Scientist: A phenylalanine sits on a helix beside the last strand of our target, a ribonuclease inhibitor-like protein from Carassius auratus. The binder facing it is an antibody Fv.

The target sequence is: MNNNNLQDSGVKLLCTGLENINCKLEILSLKNNCITEGGCHVLAAALNSNPSNLTELDLSENKLGNPGMKIISTLFENVQCRLEKLNLKNNCITEGGCHVLAAALNSNPSNLTELDMSENKLGNPGMKIILTLFENVQCRLEKLKVSE

The starting design is: VH: QVQLQESGPGLVKPSETLSLTCTVSGGSILLLGGQQGWIRQPPGKGLEWIGSIDNEGSTYYNPSLKSRVTISVDTSKNQFSLKMNSMTAADTAVYYCARLNVDPVRRGHGTVDVYVRYWGQGTLVTVSS VL: QSALTQPPSVSGAPGQRVAISCTGSSANIGGGSEIHWYQQLPRTAPKLLIYGNDSRRSGVPDRFSGSQSGTSASLVITGLQPEDEADYFCQSNLKNDVIVVFGTGTKVTVL

Predicted starting complex, target first:
């Protein structure tokens, strides 16, 4: 049973607008909104239903955790995803989240050019996994923040 | 959390060697993507990077100081050190140990971005004849 | 010496906006290296304020913002508070190198 906090409920309201086919939003910032796994489900569903214009997503300083990271990684399975910048700074992500995100981006490299995972406790194993994105010749990533 | 503490003499005679040690607590100096470094600030003046050392033991020094600086690490004590030879009055400054973050960049120009994540509290070193 | 130049001082009344410029060259900012900003309160060590041109460290108020364009960068403080009175330093590294370069420093005075 999901406990919706006030910020996950706010994400639900926002997602009604994002699903609108006339939404031309290019930059979405949800920084520091206490978003958890539940909010990630709603957000990912909305963004996958209307992916055409969004190029920047800021989810920094939330509480996604590795479960939320798994859900957000599904955005990169959508071939219509145009995301160029993803900010996941300070989201309680550890090694497990790194595995999921790296797998998604290595399997389906996208327009992503900037990824911020700073201020997460990835550890040496987590950092090594994310750094493999720079070894993938199909990956367009130009800038990667991984330091704690 | 991560804390850095300088130790060493506050007074050095001209021409002698400064030796400082930084003790790191609350985190490992072996964490990937980091460098351990030294920065100084003459009283009332700006900041000057002295140098740093990475996890693999490679050292990087300010070209203006390179001939007289040695930075080393002691992983068993979670410490790193600065030696600076031939001290003069111009070397009087507050000396900070630092943990630097190094983030990779794949642009046609640079390979990394470097910035200071954690600073020690600083120790004044006076060079007095 | 330093390749990053800052004004020596700026001032503002409480609630006002101040901006601190950081001017570099093709050897650093113009070569793709990012700008980082530090706040140094009187008689204390500097602390990281902004990294990667515009990323605020966790706990830094939203009234601090950074930007970069061409060979220059800017730190903006809106809603200036008495506790913002400090020295501010920009910092980058040389392109293709780990050599760290600090700006000349700017003293912010709250009137």
């Amino acid at each position: 049973m999901n406990n919706n906090n006030l910020q996950d409920s706010g994400v639900k309201l926002l997602c009604t607008g994002l699903e609108n086919i006339n939404c031309k939003l290019e930059i979405l910032s949800l920084k520091n909104n206490c978003i958890t796994e539940g909010g990630c489900h709603v957000l990912a569903a909305a963004l996958n239903s209307n992916p055409s214009n969004l190029t920047e997503l800021d989810l920094s300083e939330n509480k996604l955790g590795n479960p939320g990271m798994k859900i957000i990684s599904t955005l990169f399975e959508n071939v219509q995803c145009r995301l160029e910048k993803l900010n996941l700074k300070n989201n309680c992500i550890t090694e497990g989240g790194c595995h999921v995100l790296a797998a998604a981006l290595n399997s389906n490299p996208s327009n992503l050019t900037e990824l911020d995972m700073s201020e997460n406790k990835l550890g040496n194993p987590g950092m090594k996994i994310i750094l493999t994105l720079f070894e993938n010749v199909q990956c367009r990533l130009e800038k990667l923040k991984v330091s704690e | 959390q991560v804390q850095l503490q300088e130790s060493g003499p506050g007074l050095v005679k001209p021409s002698e060697t400064l030796s400082l040690t930084c003790t790191v607590s609350g985190g490992s100096i072996l964490l990937l993507g980091g460098q351990q470094g030294w920065i100084r600030q003459p009283p009332g003046k700006g900041l000057e990077w002295i140098g740093s050392i990475d996890n693999e033991g490679s050292t990087y020094y300010n070209p203006s100081l390179k001939s007289r600086v040695t930075i080393s690490v002691d992983t068993s004590k979670n410490q790193f050190s600065l030696k600076m030879n031939s001290m003069t009055a111009a070397d009087t400054a507050v000396y900070y140990c630092a943990r630097l973050n190094v983030d990779p960049v794949r642009r046609g120009h640079g390979t990394v971005d470097v910035y200071v994540r954690y600073w020690g509290q600083g120790t004044l070193v006076t060079v007095s004849s | 010496q330093s390749a990053l130049t800052q004004p020596p001082s700026v001032s503002g009344a409480p609630g006002q906006r101040v901006a601190i410029s950081c001017t570099g060259s093709s050897a650093n900012i113009g070569g793709g290296s990012e700008i980082h900003w530090y706040q140094q309160l009187p008689r204390t060590a500097p602390k990281l304020l902004i990294y990667g041109n515009d990323s605020r460290r966790s706990g830094v108020p939203d009234r601090f913002s950074g930007s970069q364009s061409g060979t220059s960068a800017s730190l903006v403080i809106t809603g200036l508070q008495p506790e913002d009175e400090a020295d501010y330093f920009c910092q980058s590294n040389l392109k293709n190198d780990v050599i760290v370069v600090f700006g000349t420093g700017t003293k912010v005075t709250v009137l």

How should I read the results?

Colleague: Every structure and every verdict on binding is computed, not measured. Numbering runs sequentially along each chain, not by an antibody scheme. Binder residues are marked heavy or light, and each round is compared with the baseline, the best design so far.

Scientist: Good or bad for binding: heavy p.Gly34Arg/p.Val105Leu?

Colleague: Very bad, by prediction. Heavy Gly34 in CDR-H1 has no lasting target contact, and heavy Val105 in CDR-H3 only grazes target Phe134 and Glu142. The variant cannot be placed reliably on the target, so I cannot blame either change individually.

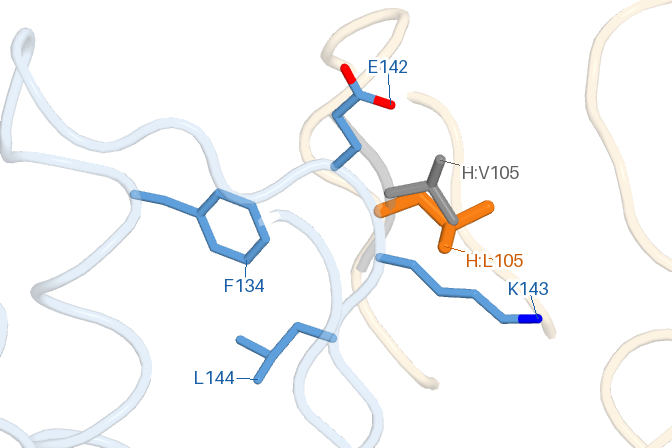
Heavy p.Val105Leu near target Phe134 and Glu142, with the old side chain gray, the new one orange and target residues blue. In every panel, a dashed line is a polar contact in that particular model; the description keeps to bonds found in a majority of the models.

Scientist: Can you tell me whether binding gets worse or better with heavy p.Leu31Asp?

Colleague: Better, the prediction says. In CDR-H1, heavy Leu31 rests against target Glu148, whereas the aspartate just brushes target Asn124. CDR-H3 trades contacts too: heavy Asn101 and Asp103 lose hydrogen bonds to the target backbone, heavy Pro104 meets target Lys145, and heavy Val105 gains packing against target Phe134 and a backbone hydrogen bond with target Leu144. The benefit may come from that rearrangement. This becomes the baseline.

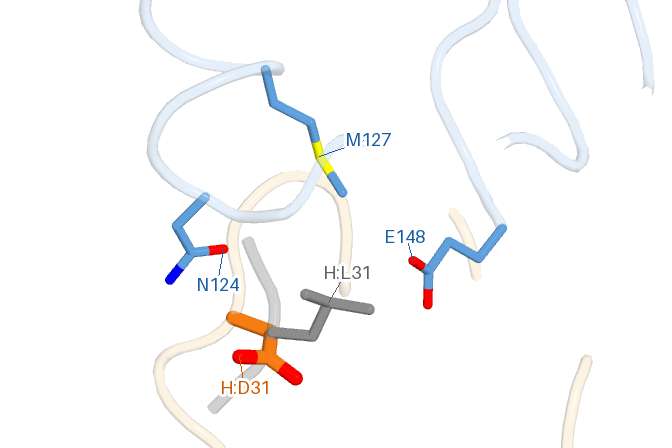
Heavy p.Leu31Asp with target Asn124, Met127 and Glu148.

Scientist: Does heavy p.Asn101Ser weaken binding?

Colleague: Yes, predicted binding falls sharply. Heavy Asn101, in CDR-H3, lies against target Ser147. Serine is also polar but shorter, and may not fill the same space. With no trustworthy pose for the variant, that remains a guess.

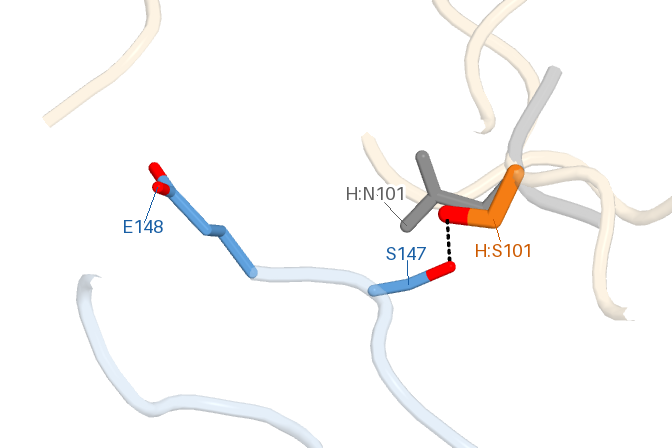
Heavy p.Asn101Ser with target Ser147 and Glu148.

Scientist: If heavy p.Arg107Ser/light p.Glu34Tyr were made, would you call the result a stronger or weaker binder?

Colleague: Much weaker, as modelled. In the baseline, heavy Arg107 of CDR-H3 hydrogen-bonds to the backbone of target Leu133, Phe134, Cys139 and Leu141, and lies against target Phe134 and Glu142. Light Glu34, in CDR-L1, forms a salt bridge with target Lys145. Serine lacks the reach of the first and tyrosine the charge of the second. Either loss could matter, and no dependable pose emerges.

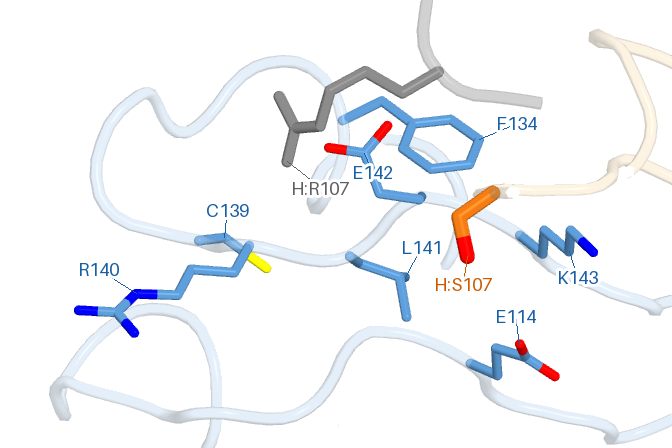
Heavy p.Arg107Ser, with the variant laid onto the earlier pose, near target Phe134, Cys139, Leu141 and Glu142.

Scientist: Would heavy p.Gly33Leu be considered an affinity-maturing change?

Colleague: No, it badly erodes predicted affinity. Heavy Gly33 in CDR-H1 hardly reaches target Ser147, while leucine finds hydrophobic partners in target Met127 and Leu131 on the helix. However, heavy Asp103 and Pro104 lose their packing against target Lys145, and heavy Val105 loses its backbone bond with target Leu144. The gain on the helix seems to come at the strand's expense.

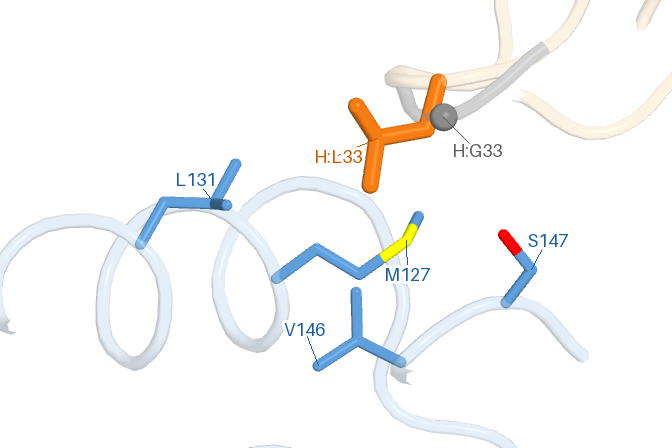
Heavy p.Gly33Leu with target Met127, Leu131 and Ser147.

Scientist: Is heavy p.Asn101Asp good or bad for binding?

Colleague: Bad, by a wide computed margin. Aspartate is nearly the shape of the asparagine beside target Ser147, but it adds a negative charge and removes a hydrogen-bond donor. That suggests size alone is insufficient here, though the variant's placement is too uncertain to show why.

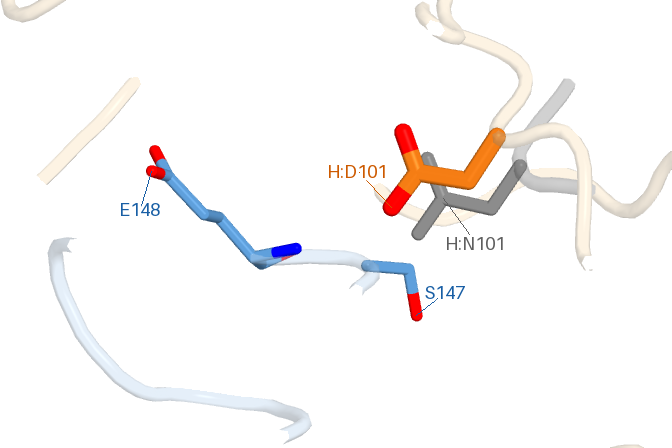
Heavy p.Asn101Asp with target Ser147 and Glu148.

Scientist: Does binding get worse or better with heavy p.Asn101Gln/p.Arg107Lys?

Colleague: Far worse, going by the prediction. Heavy Gln101 still touches target Ser147, but heavy Lys107 holds none of the arginine's contacts. The pose shifts, with heavy Pro104 replacing heavy Val105 against target Phe134. Lysine keeps the charge but lacks the flat guanidinium group that can bridge backbone carbonyls. That is a plausible cause, although the glutamine may contribute.

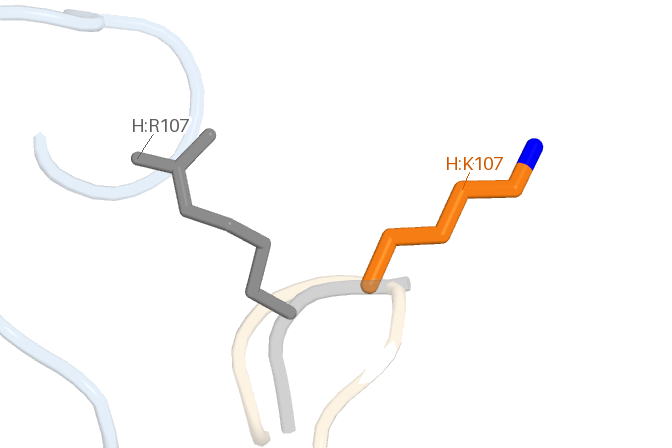
Heavy p.Arg107Lys, with the old binder laid onto the new pose.

Scientist: Does heavy p.Asn101Ser/p.Arg107Lys weaken binding?

Colleague: Yes, it is expected to weaken it greatly. There is no credible pose to compare with the old contacts around target Ser147 and Phe134. The serine is already damaging alone, so this round says little about the lysine.

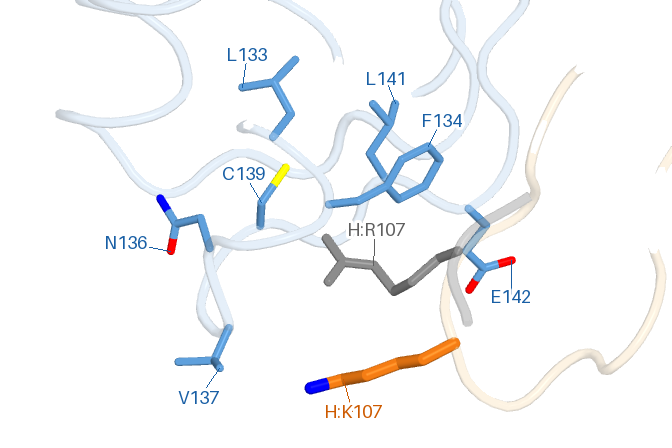
Heavy p.Arg107Lys with target Phe134, Cys139 and Glu142.

Scientist: Would heavy p.Gly33Leu/p.Pro104Ile make a stronger or weaker binder?

Colleague: Stronger, as predicted. Heavy Leu33 settles against target Leu131. In CDR-H3, heavy Pro104 meets only target Lys145, while isoleucine lies against both Lys143 and Lys145, whose long carbon stems can suit a hydrophobic neighbour. The backbone of light Gly32 also gains a hydrogen bond to target Lys143, though some contacts go, including heavy Asn101 against target Ser147.

Scientist: But the same leucine is harmful alone.

Colleague: So the isoleucine makes the difference when that leucine is present, perhaps because removing proline lets the loop adjust. Its effect alone is unknown. Both changes join heavy Asp31 in the baseline.

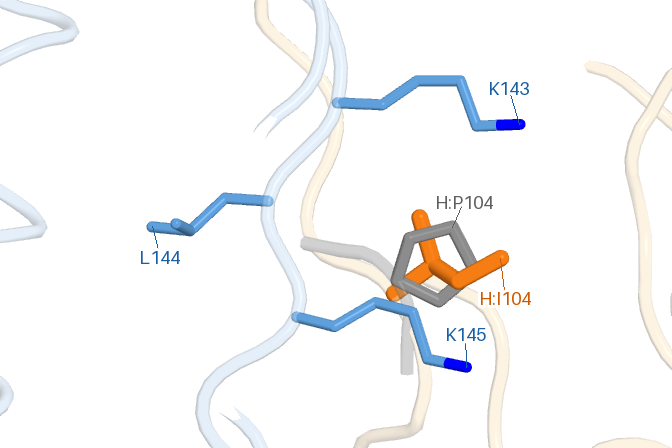
Heavy p.Pro104Ile with target Lys143, Leu144 and Lys145.

Scientist: Would heavy p.Ile104Val/p.Arg107Val count as affinity-maturing?

Colleague: No, modelled affinity drops steeply. Heavy Val104 still contacts both target lysines. Heavy Val107 keeps the packing against target Phe134 and Glu142 and the backbone pairing with the latter, but its side chain cannot hydrogen-bond to the backbone of target Phe134, Cys139 and Leu141. I suspect that loss, though neither change is isolated.

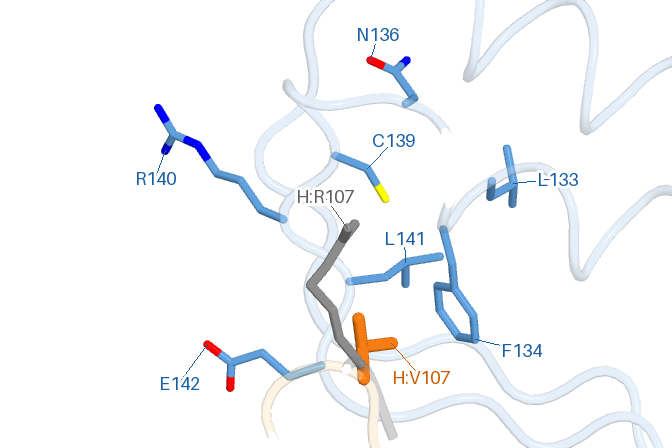
Heavy p.Arg107Val with target Phe134, Cys139, Leu141 and Glu142.

Scientist: Good or bad for binding: light p.Gly32Tyr?

Colleague: Neither, as predicted binding is about the same. This CDR-L1 position loses its backbone bond to target Lys143, and the tyrosine finds no stable partner. As the pose moves, heavy Ile104 leaves the target lysines, while heavy Leu32 regains a backbone bond to target Asn124 and heavy Asn101 returns to target Ser147. The trades appear to cancel, and the baseline keeps its glycine.

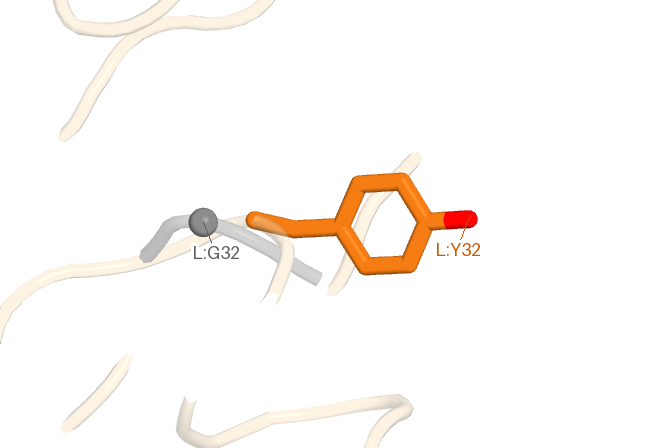
Light p.Gly32Tyr, with the old binder laid onto the new pose.

Scientist: Can you tell me whether binding gets worse or better with heavy p.Asp103Ser?

Colleague: Most likely neither, according to the prediction. Heavy Asp103 in CDR-H3 gives up a salt bridge with target Lys145, and the serine pairs backbone to backbone with target Val146. Heavy Leu33 adds contact with target Met127 and Val146, which may help compensate. The change is not carried forward.

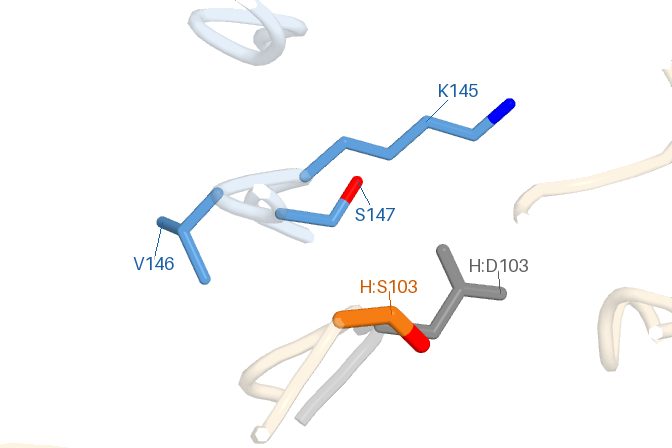
Heavy p.Asp103Ser with target Lys145, Val146 and Ser147.

Scientist: Does heavy p.Val105Leu weaken binding?

Colleague: No, it strengthens predicted binding. Heavy Val105 sits against target Leu131 and Phe134 and bonds to the backbone of target Leu144. The longer leucine lies against target Lys143 instead, in a shifted pose. Heavy Asp31 and Leu32 gain hydrogen bonds to target Asn124, and heavy Asn101 meets target Ser147 again. Heavy Asp103 loses its salt bridge and heavy Ile104 leaves the target lysines, so the benefit probably lies in the overall fit.

This becomes the baseline. It also casts suspicion on heavy p.Gly34Arg in the first round, although the surrounding sequence differs there.

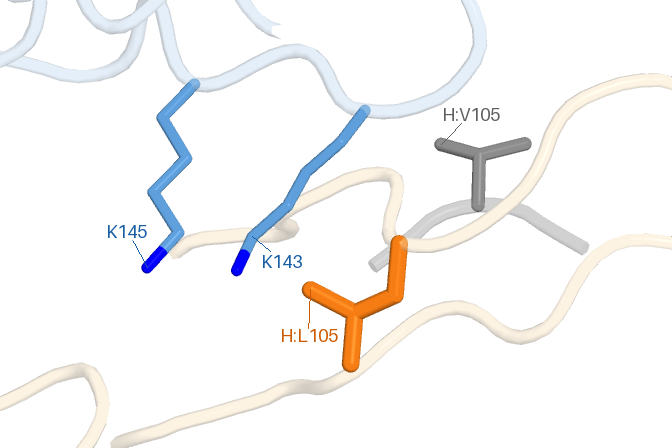
Heavy p.Val105Leu near target Lys143 and Lys145, with the old binder laid onto the new pose.

Scientist: If heavy p.Asn101His were made, would the binder be stronger or weaker?

Colleague: Far weaker, as computed. Histidine still rests against target Ser147, but neighbouring heavy Val102 loses its backbone hydrogen bond to that residue. The bulkier ring may displace the loop, and new bonds from light Ser58 to target Asn90 and Glu119 apparently cannot make up for it.

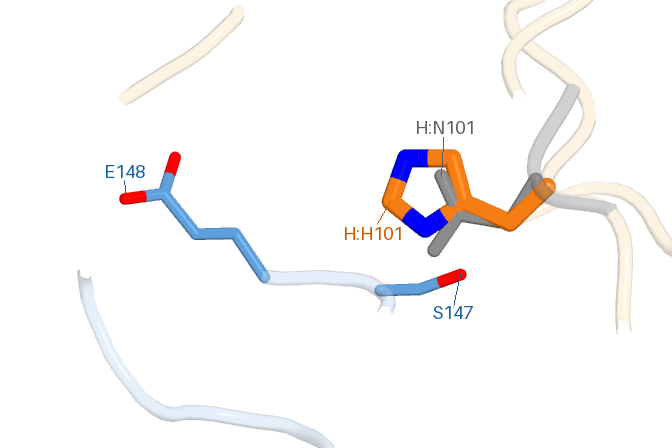
Heavy p.Asn101His with target Ser147 and Glu148.

Scientist: Would heavy p.Asn101Ser/p.Arg107Pro be considered affinity-maturing?

Colleague: No, expected affinity erodes severely. Heavy Ser101 only skims target Ser147, and heavy Val102 again loses its bond there. Heavy Pro107 stays against target Phe134 and Glu142 but makes none of the arginine's hydrogen bonds. Heavy Tyr115 and Arg117 pick up bonds to target Ser147 without rescuing the result. Either change, or both, could be responsible.

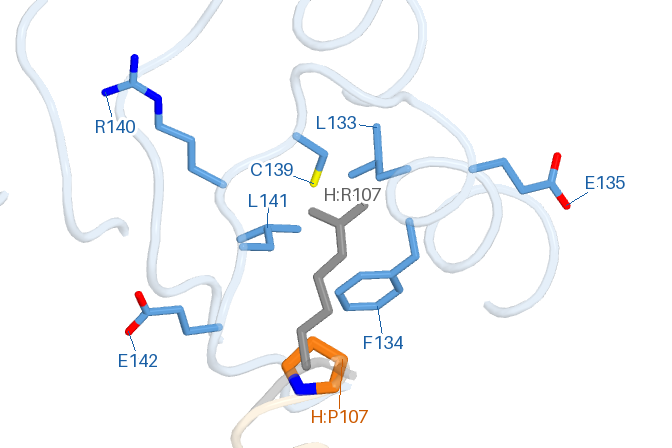
Heavy p.Arg107Pro with target Phe134, Cys139 and Glu142.

Scientist: Which design comes out best overall?

Colleague: The one carrying heavy p.Leu31Asp/p.Gly33Leu/p.Pro104Ile/p.Val105Leu, with the light chain unchanged. It is predicted to bind far better than the start, and its interface is modelled with confidence.

Its sequence is: VH: QVQLQESGPGLVKPSETLSLTCTVSGGSILDLLGQQGWIRQPPGKGLEWIGSIDNEGSTYYNPSLKSRVTISVDTSKNQFSLKMNSMTAADTAVYYCARLNVDILRRGHGTVDVYVRYWGQGTLVTVSS VL: QSALTQPPSVSGAPGQRVAISCTGSSANIGGGSEIHWYQQLPRTAPKLLIYGNDSRRSGVPDRFSGSQSGTSASLVITGLQPEDEADYFCQSNLKNDVIVVFGTGTKVTVL

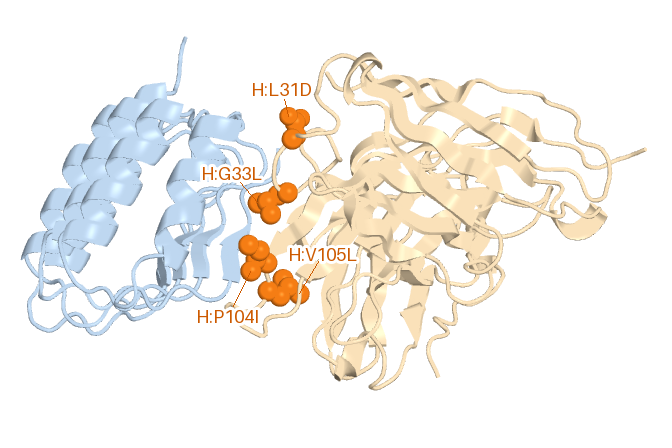
The whole final complex, with the target pale blue, the binder pale orange and side chains that differ from the start as orange spheres.

Scientist: What does this target want from a binder?

Colleague: The predictions favor a CDR-H3 that follows the target's last strand with backbone hydrogen bonds and aliphatic side chains. Heavy Ile104 covers target Phe134 and pairs with the backbone of target Leu144, while heavy Leu105 lies against target Lys143. At one end they favor a compact, neutral amide, heavy Asn101, beside target Ser147. At the other, heavy Arg107 reaches the backbone of target Phe134, Asn136 and Cys139.

Along the helix, they favor polar heavy Asp31 at target Asn124, with hydrophobic heavy Leu32 and Leu33 against target Met127 and Leu131. Acidic light Glu34 pairs with target Lys143 and Lys145, and light Tyr51 bonds to target Ser118 and Glu119, though neither light position is tested alone.

Scientist: And what should a design avoid?

Colleague: The predictions disfavor serine, aspartate or histidine at heavy position 101, and heavy Leu33 while heavy Pro104 remains. Every variant replacing heavy Arg107 also fares much worse, though always alongside another change. They favor keeping that arginine and asparagine, and judging changes in CDR-H1 and CDR-H3 together, because a contact gained by one loop can cost the other its fit.